The target is the phage gp6-like head-tail connector protein from Hyphomicrobiales.

Target sequence: MATHLSLVDPAEPVVTLDDAKQFLHVWHNDDDALITALIASATDKLDGADGILGRALGRQKWKLTLDGFPPRCIHLPLPPLHTVDSVSYISKTGETVTVPDSDYRYASDGRLFPAQKWPEAIAQPASVEITFTSGYETVPPSIAQALMALVFFWYENRGSAAAPTSAVAEMPFGFDDILTQWKVPSFG

Starting minibinder: SRRELFKEFKKEFDKLLRENPDLSPEEAAEQTSEEFAKKHPGISRKTLFMFAAMAALMGFLRRERQQ

Computed backbone of the complex, before any changes:
Amino acid sequence: MATHLSLVDPAEPVVTLDDAKQFLHVWHNDDDALITALIASATDKLDGADGILGRALGRQKWKLTLDGFPPRCIHLPLPPLHTVDSVSYISKTGETVTVPDSDYRYASDGRLFPAQKWPEAIAQPASVEITFTSGYETVPPSIAQALMALVFFWYENRGSAAAPTSAVAEMPFGFDDILTQWKVPSFG
Amino acid sequence: SRRELFKEFKKEFDKLLRENPDLSPEEAAEQTSEEFAKKHPGISRKTLFMFAAMAALMGFLRRERQQ
């Protein structure tokens, strides 16, 4: 089944500028733009569809398109799933129809399934659209700490060739290699 | 190397967390950091902080996967 995933509404930063400045013991504003960019970089490494964790951290809205309904369960990416905001499809007569909220249920692990059965969508690309919001209500302390540690590492090296350069795109100590083992099942 | 030191840190962290299921990954990482600093007095606080943060994240992910 062909799929396409697109970002609708990005999350607010998990780590705020003020929190980062307090942690870094930075009491001036001269580095605000730099620290903001470091927070964005750390967030990009961990959060969302391109993040190493395969998870949504802060609350963010995504759209998944399918070429038709599967027989039973739809597996939405980027747990934890907060809400399925809409399910719509193109009918065999070419009309866009919204599936009533009461006609499906979902779990925080991303499983989305019909109360009875999915309606019949026209067999064509992108005939089904699911808009959903994923992310933690409160980002786990371990994740927030990891983001802060990345910001801390890069800020401490800000006066060197390694800080806010192409090296900012890579995690320290091979951390990306280590974390990849925890992301996705190996079978494909 | 720091990678080899982290593997040792992670091994000790995993043992502590396994033996103490009531500890959060963050608490276990902090305790491991304190003990690891005694064994390796030349390791900077920055390196220990990074080790603790990485281990705590991995511990959290392991527990989340098991739920």

Every structure and binding outcome here is a computed prediction, not an experimental measurement.

## Mutant 1

Q: The starting binder is our template, the design to beat. Its E26, in helix 2, hydrogen-bonds to target S142. In helix 3, K46 pairs with target E156, L57 touches target I143, A146 and L179, and M58 meets target I178 and W182. What do E26Q, K46V, L57F and M58F do together?

A: They are predicted to destabilize the complex greatly, and no reliable binding mode emerges. Lost charge or added bulk could be responsible.

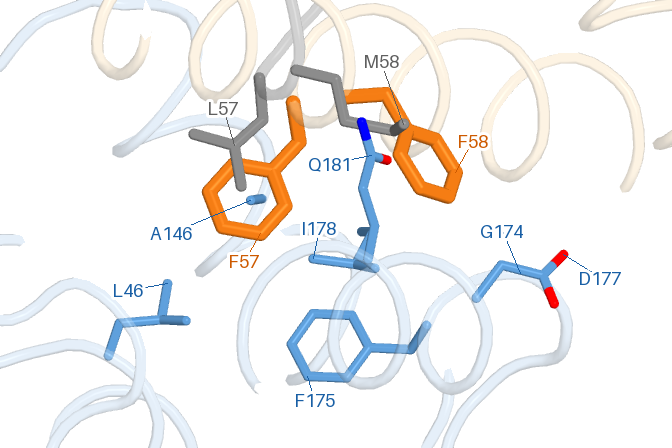
L57F and M58F near target A146, F175 and I178, with old side chains gray, new ones orange and target residues blue. Only one of the repeated predictions is pictured each time, with dashes for its possible hydrogen bonds; the text counts only contacts that most of the models share.

## Mutant 2

Q: In helix 3, M54 lies against target F173 and F175, and R62 against target W182. What about M54L with R62K?

A: Predicted stability is about unchanged, so the template stays. L54 meets target G174, F175 and I178, while K62 finds no lasting partner. Leucine seems an adequate hydrophobic substitute.

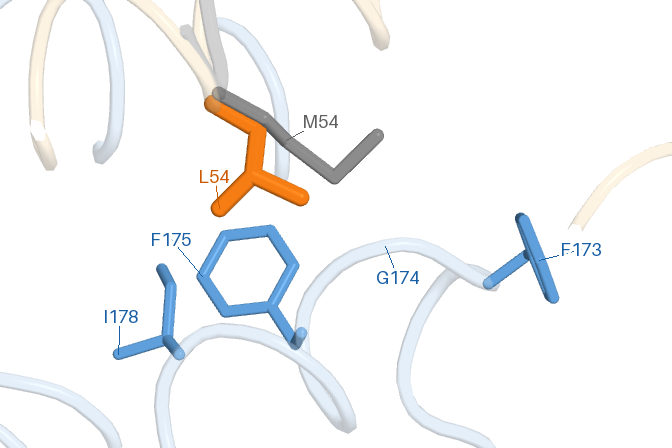
M54L beside target F173, G174, F175 and I178.

## Mutant 3

Q: Binder L61, late in helix 3, rests against target R55 and W182. How does L61Q fare?

A: This single swap is predicted to destabilize the complex severely, leaving the binder's placement uncertain. A polar amide is probably a poor partner for the tryptophan ring and the arginine's hydrocarbon stem.

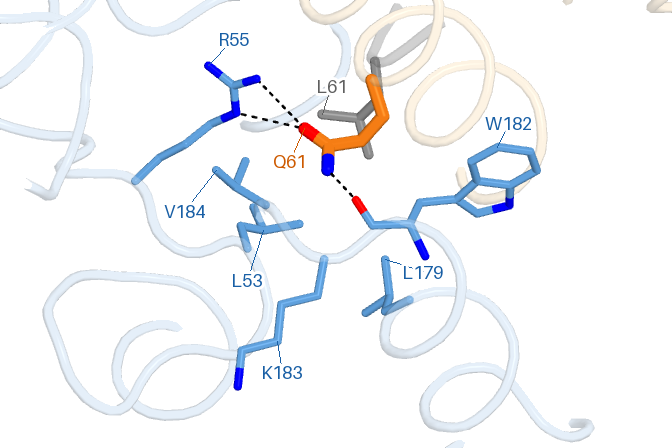
L61Q near target L53, R55, L179 and W182.

## Mutant 4

Q: One turn earlier, binder L57 sits among target I143, A146 and L179. What follows from L57Q?

A: The swap is predicted to destabilize the complex greatly, and the binder has no dependable position. These nonpolar neighbors likely cannot replace the hydrogen bonds glutamine gives up on leaving water.

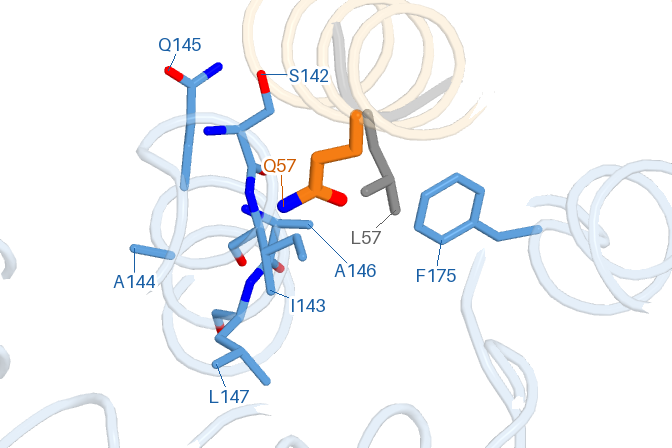
L57Q, overlaid on the template's pose, near target I143, A146 and F175.

## Mutant 5

Q: M50, in helix 3, touches target A149, F153, P172 and F173. What does M50I do?

A: It is predicted to leave stability much the same, and we keep the template. I50 meets target F152, F153 and P172, suggesting that this patch accepts different hydrophobic shapes.

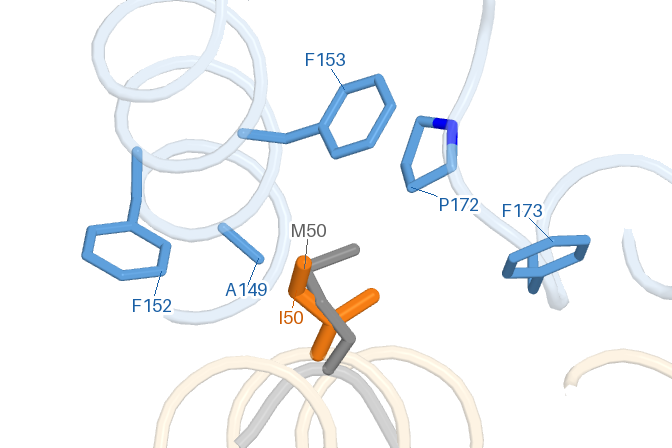
M50I among target A149, F152, F153, P172 and F173.

## Mutant 6

Q: Binder A52 grazes target Q145, and A53 rests on it. E26 bonds to target S142, and L61 meets target R55 and W182. What comes of E26S, A52L, A53K and L61I?

A: The set is predicted to destabilize the complex sharply, with no trustworthy arrangement. Placing a lysine in the interface or reshaping residue 61 might hurt, but the effects cannot be separated.

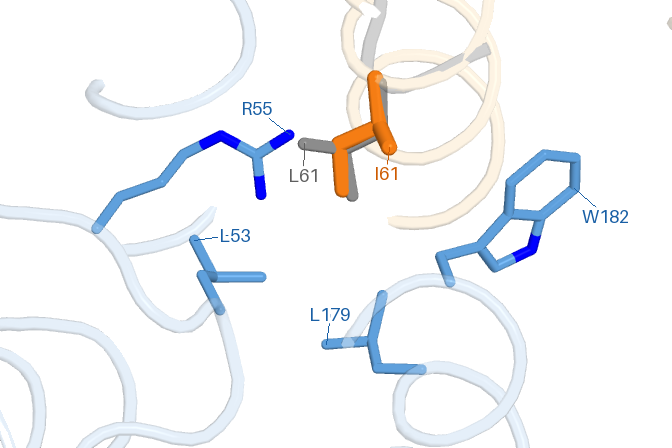
L61I, overlaid on the template's pose, near target L53, R55 and W182.

## Mutant 7

Q: Again take binder A52 and A53 by target Q145, and L61 and R62 by target W182. What if we combine A52E, A53L, L61Y and R62M?

A: This mutant is predicted to destabilize the complex greatly, and its docking is unresolved. Tyrosine may be too large at 61, though any of the swaps could contribute.

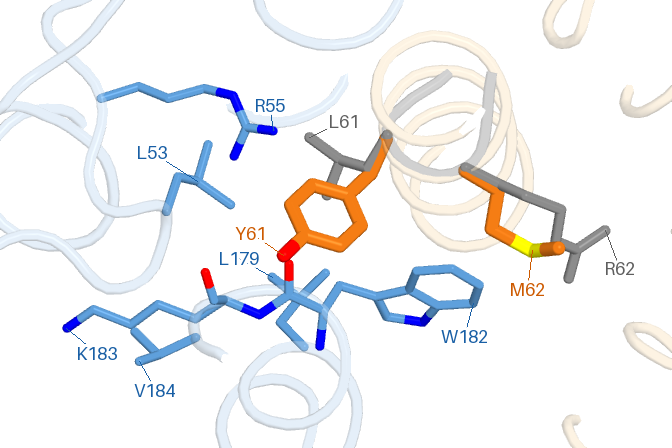
L61Y and R62M, overlaid on the template's pose, near target R55, L179 and W182.

## Mutant 8

Q: F60, in helix 3, covers target P140, S142 and I143. How does F60M compare?

A: The swap is predicted to destabilize the complex, so the template stands. M60 keeps those neighbors, but binder M58 loses target W182. A flat, rigid ring probably covers this surface better than a flexible chain.

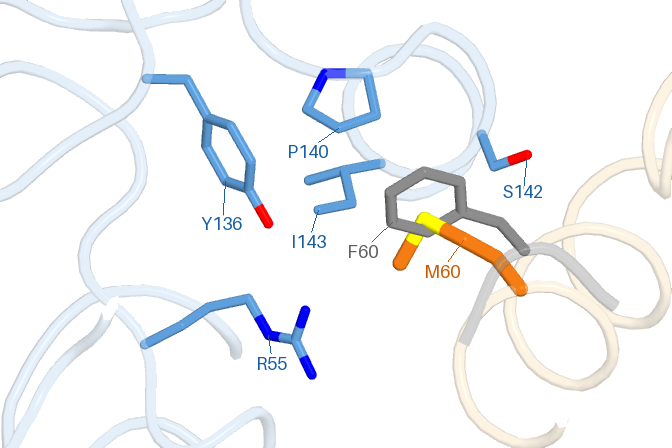
F60M beside target P140, S142 and I143.

## Mutant 9

Q: Over in helix 1, K10 only brushes target W182. What happens with K10V?

A: Valine is predicted to stabilize the complex, and this mutant becomes the template. V10 settles against W182, binder R3 and F6 gain target F173, and K7 reaches target I178, although L57 loses target L179. A compact nonpolar group likely suits the tryptophan and lets helix 1 sit closer.

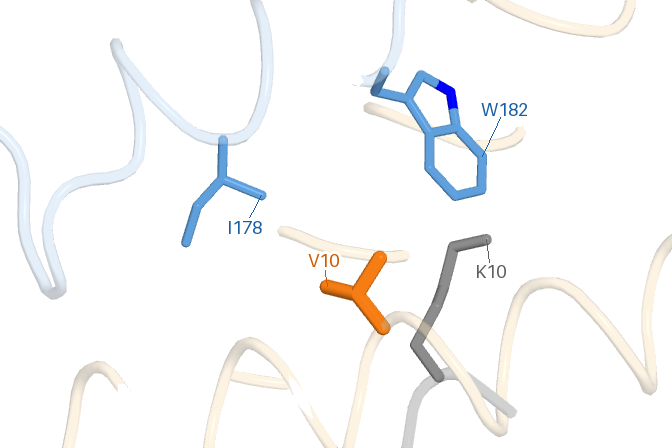
K10V near target I178 and W182.

## Mutant 10

Q: Binder K46 touches target F152 and pairs with E156, while L57 now lies among target L53, I143, A146 and F175. What do K46R and L57F do?

A: Together they are predicted to destabilize the complex greatly. R46 preserves lysine's contacts, and F57 adds target S142, but binder K7 loses target I178, and V10 and D14 lose target W182. The larger ring may wedge helix 1 away, though it is not tested alone.

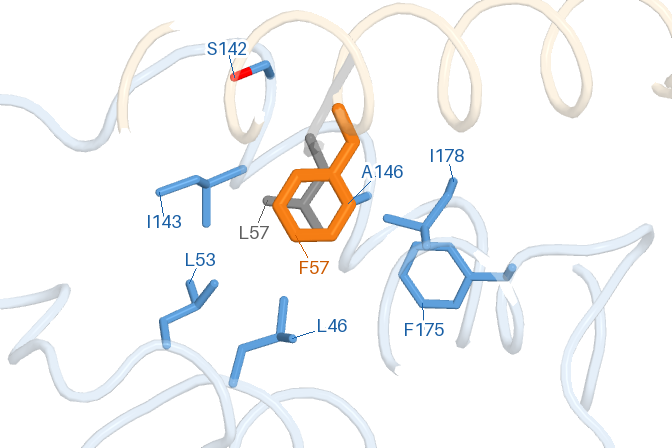
L57F among target L53, S142, I143, A146 and F175.

## Mutant 11

Q: R3, in helix 1, touches target F173 and forms a salt bridge with D177. L57 occupies its nonpolar pocket by target I143 and F175. What about R3M with L57N?

A: The pair is predicted to destabilize the complex severely, and no convincing binding mode appears. Asparagine probably repeats glutamine's mismatch at 57, and methionine cannot form the salt bridge.

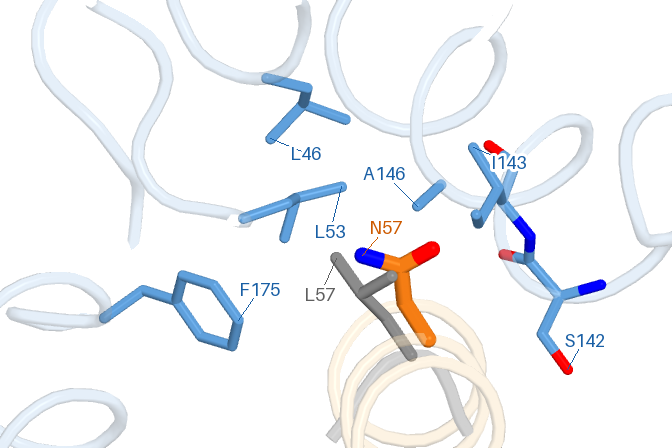
L57N, overlaid on the template's pose, near target L53, I143, A146 and F175.

## Mutant 12

Q: Binder R3 pairs with target D177, and M54 now touches target A146, L150 and F175. What results from R3K and M54F?

A: Little change in stability is predicted, and neither swap is kept. K3 retains the salt bridge, so either positive side chain seems to serve. F54 reaches target P172 and F173 but leaves A146, and binder E26 loses some contact with target S142.

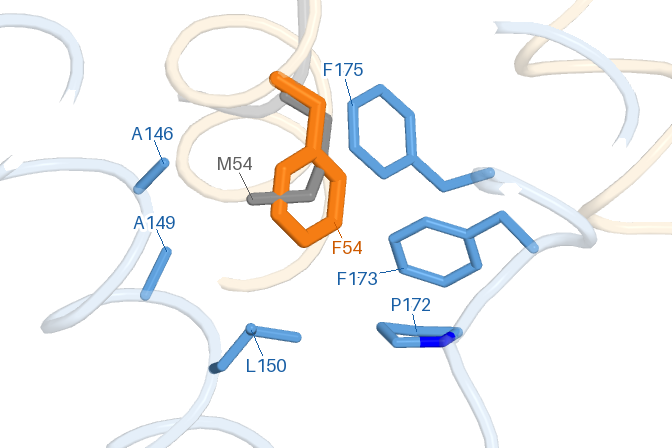
M54F among target L150, P172, F173 and F175.

## Mutant 13

Q: Binder V10 leans on target W182, and K46 touches target F152 while pairing with E156. How do V10I and K46W fare?

A: They are predicted to destabilize the complex, leaving the template in place. I10 still meets W182 and W46 still meets F152, but the salt bridge disappears and binder F49 loses F152. The missing charge is a plausible cause, though V10I may contribute.

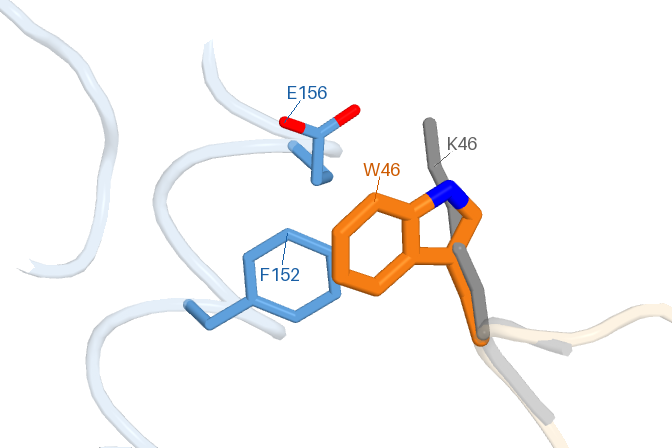
K46W beside target F152 and E156.

## Mutant 14

Q: R65, near the end of helix 3, makes only glancing contact with target K183. What does R65N do?

A: Predicted stability hardly moves, and the template stays. N65 touches target P185, but this peripheral position apparently contributes little.

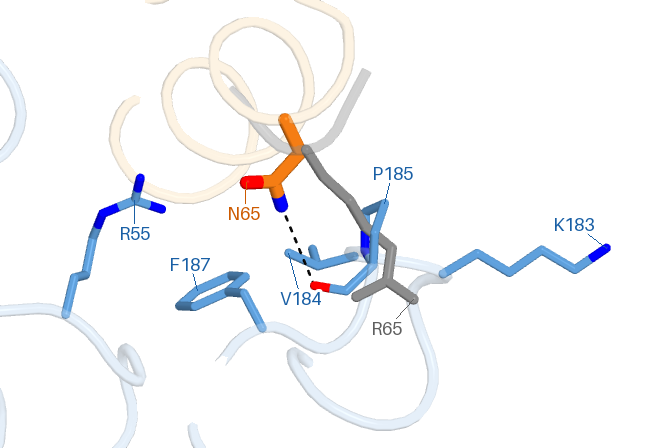
R65N near target R55, K183 and P185.

## Mutant 15

Q: Return to binder M54, against target A146, L150 and F175. What does M54F do alone?

A: It is predicted to leave the complex about as stable, and is not adopted. The ring again reaches target P172 and F173, while binder E26 loses some contact with target S142 and F60 loses target Y136. Gains and losses may cancel.

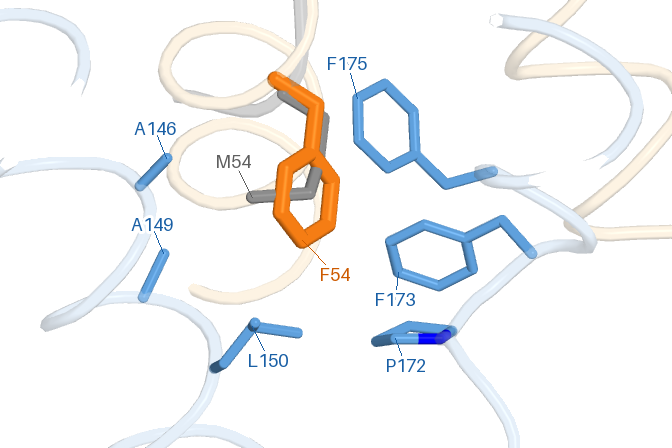
M54F near target A146, L150, P172, F173 and F175.

## Mutant 16

Q: Binder V10 and D14 touch target W182, F51 touches target F173, and L61 now meets target L53. What follows from V10S, D14E, F51V and L61H?

A: The combination is predicted to destabilize the complex greatly. V51 and H61 keep their partners, but S10 and E14 hold no stable contact, and binder E64 loses its hydrogen bond to target Y136. More polar groups at 10 and 61 probably suit these surfaces poorly, although no swap is isolated.

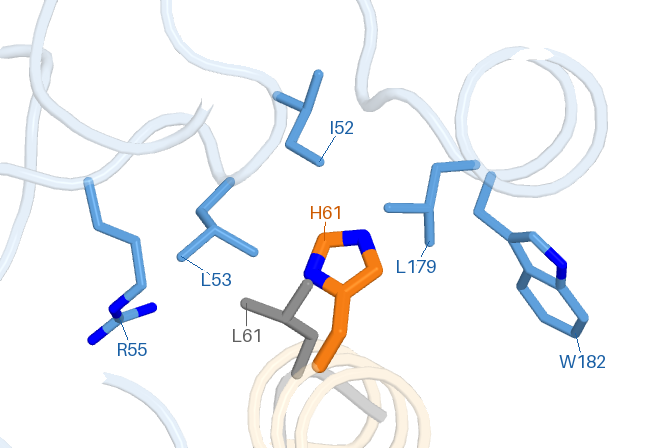
L61H near target L53, R55, L179 and W182.

## Mutant 17

Q: Binder A53 touches target Q145, and its neighbor M54 meets target A146, L150 and F175. What if A53I accompanies M54F?

A: The pair is predicted to stabilize the complex, and both swaps enter the template. I53 spans target Q145, A146 and A149, while F54 keeps methionine's partners and adds P172 and F173. Since M54F alone changes little, isoleucine likely makes the difference, perhaps with the ring's help, by filling space over the target's small alanines.

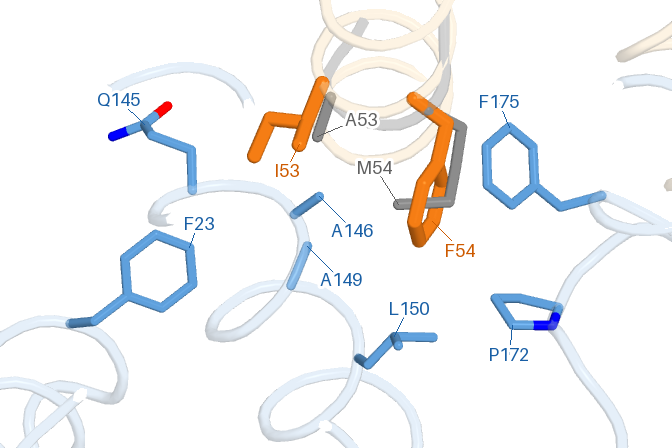
A53I and M54F near target Q145, A146, A149, L150 and F175.

## Mutant 18

Q: In helix 3, K46 pairs with target E156, F49 touches target F23, and M50 meets target F152, F153, P172 and F173. R65 sits near the like-charged target R55. What do K46R, F49M, M50L and R65A do?

A: They are predicted to stabilize the complex, and all join the template. R46 keeps the salt bridge, M49 shifts to target F152, L50 gains target A149 while leaving P172, and A65 has no lasting contact. Better packing and relief of charge repulsion may both help, but no single swap can be credited. Arginine's tolerance here also strengthens the suspicion against L57F in mutant 10.

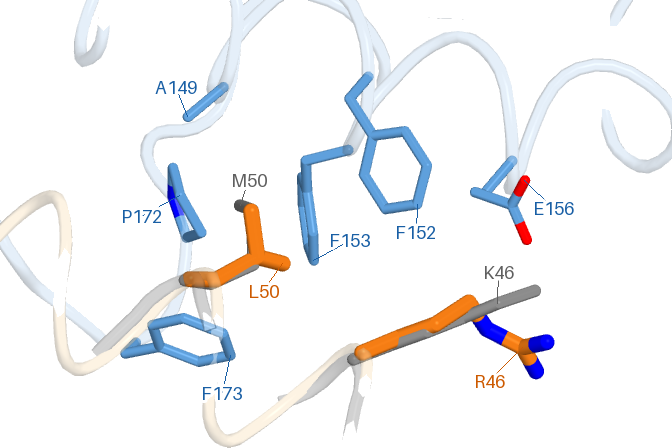
K46R and M50L near target A149, F152, F153, E156 and F173.

## What the target wants

Mutant 18 is the best design overall, carrying K10V, K46R, F49M, M50L, A53I, M54F and R65A. It is predicted to form a far more stable complex than the starting binder, with a confidently modelled interface.

Final sequence: SRRELFKEFVKEFDKLLRENPDLSPEEAAEQTSEEFAKKHPGISRRTLMLFAIFAALMGFLRREAQQ

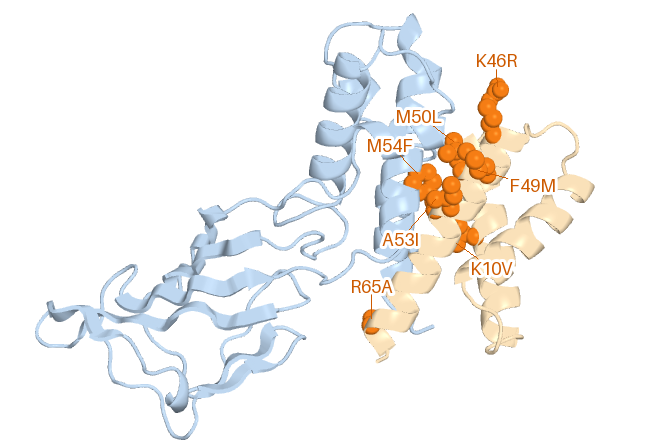
The final complex, with the target pale blue, the binder pale orange and side chains that differ from the start as orange spheres.

The predictions favor a hydrophobic face along binder helix 3. Leucine is preferred at 57, against target I143, A146 and F175, and at 61, beside target R55. Phenylalanine suits 60, over target P140. Isoleucine at 53 with phenylalanine at 54 covers the surface around target A146 and A149, while 50 and 54 tolerate several nonpolar shapes. Helix 1 adds to this face, with F6 against target F173, F175 and I178, and valine favored at 10 against target W182.

Around that core, the favored designs keep positive side chains at binder 3 and 46, facing target D177 and E156, and E64 paired with target R55. Position 65 needs no contact.

The predictions argue most clearly against polar side chains at binder 57 and 61, and against methionine at 60. Less certainly, because these swaps come only in combinations, they disfavor aromatic bulk at 57 and 61, serine at 10, and removing the positive charge at 3 or 46.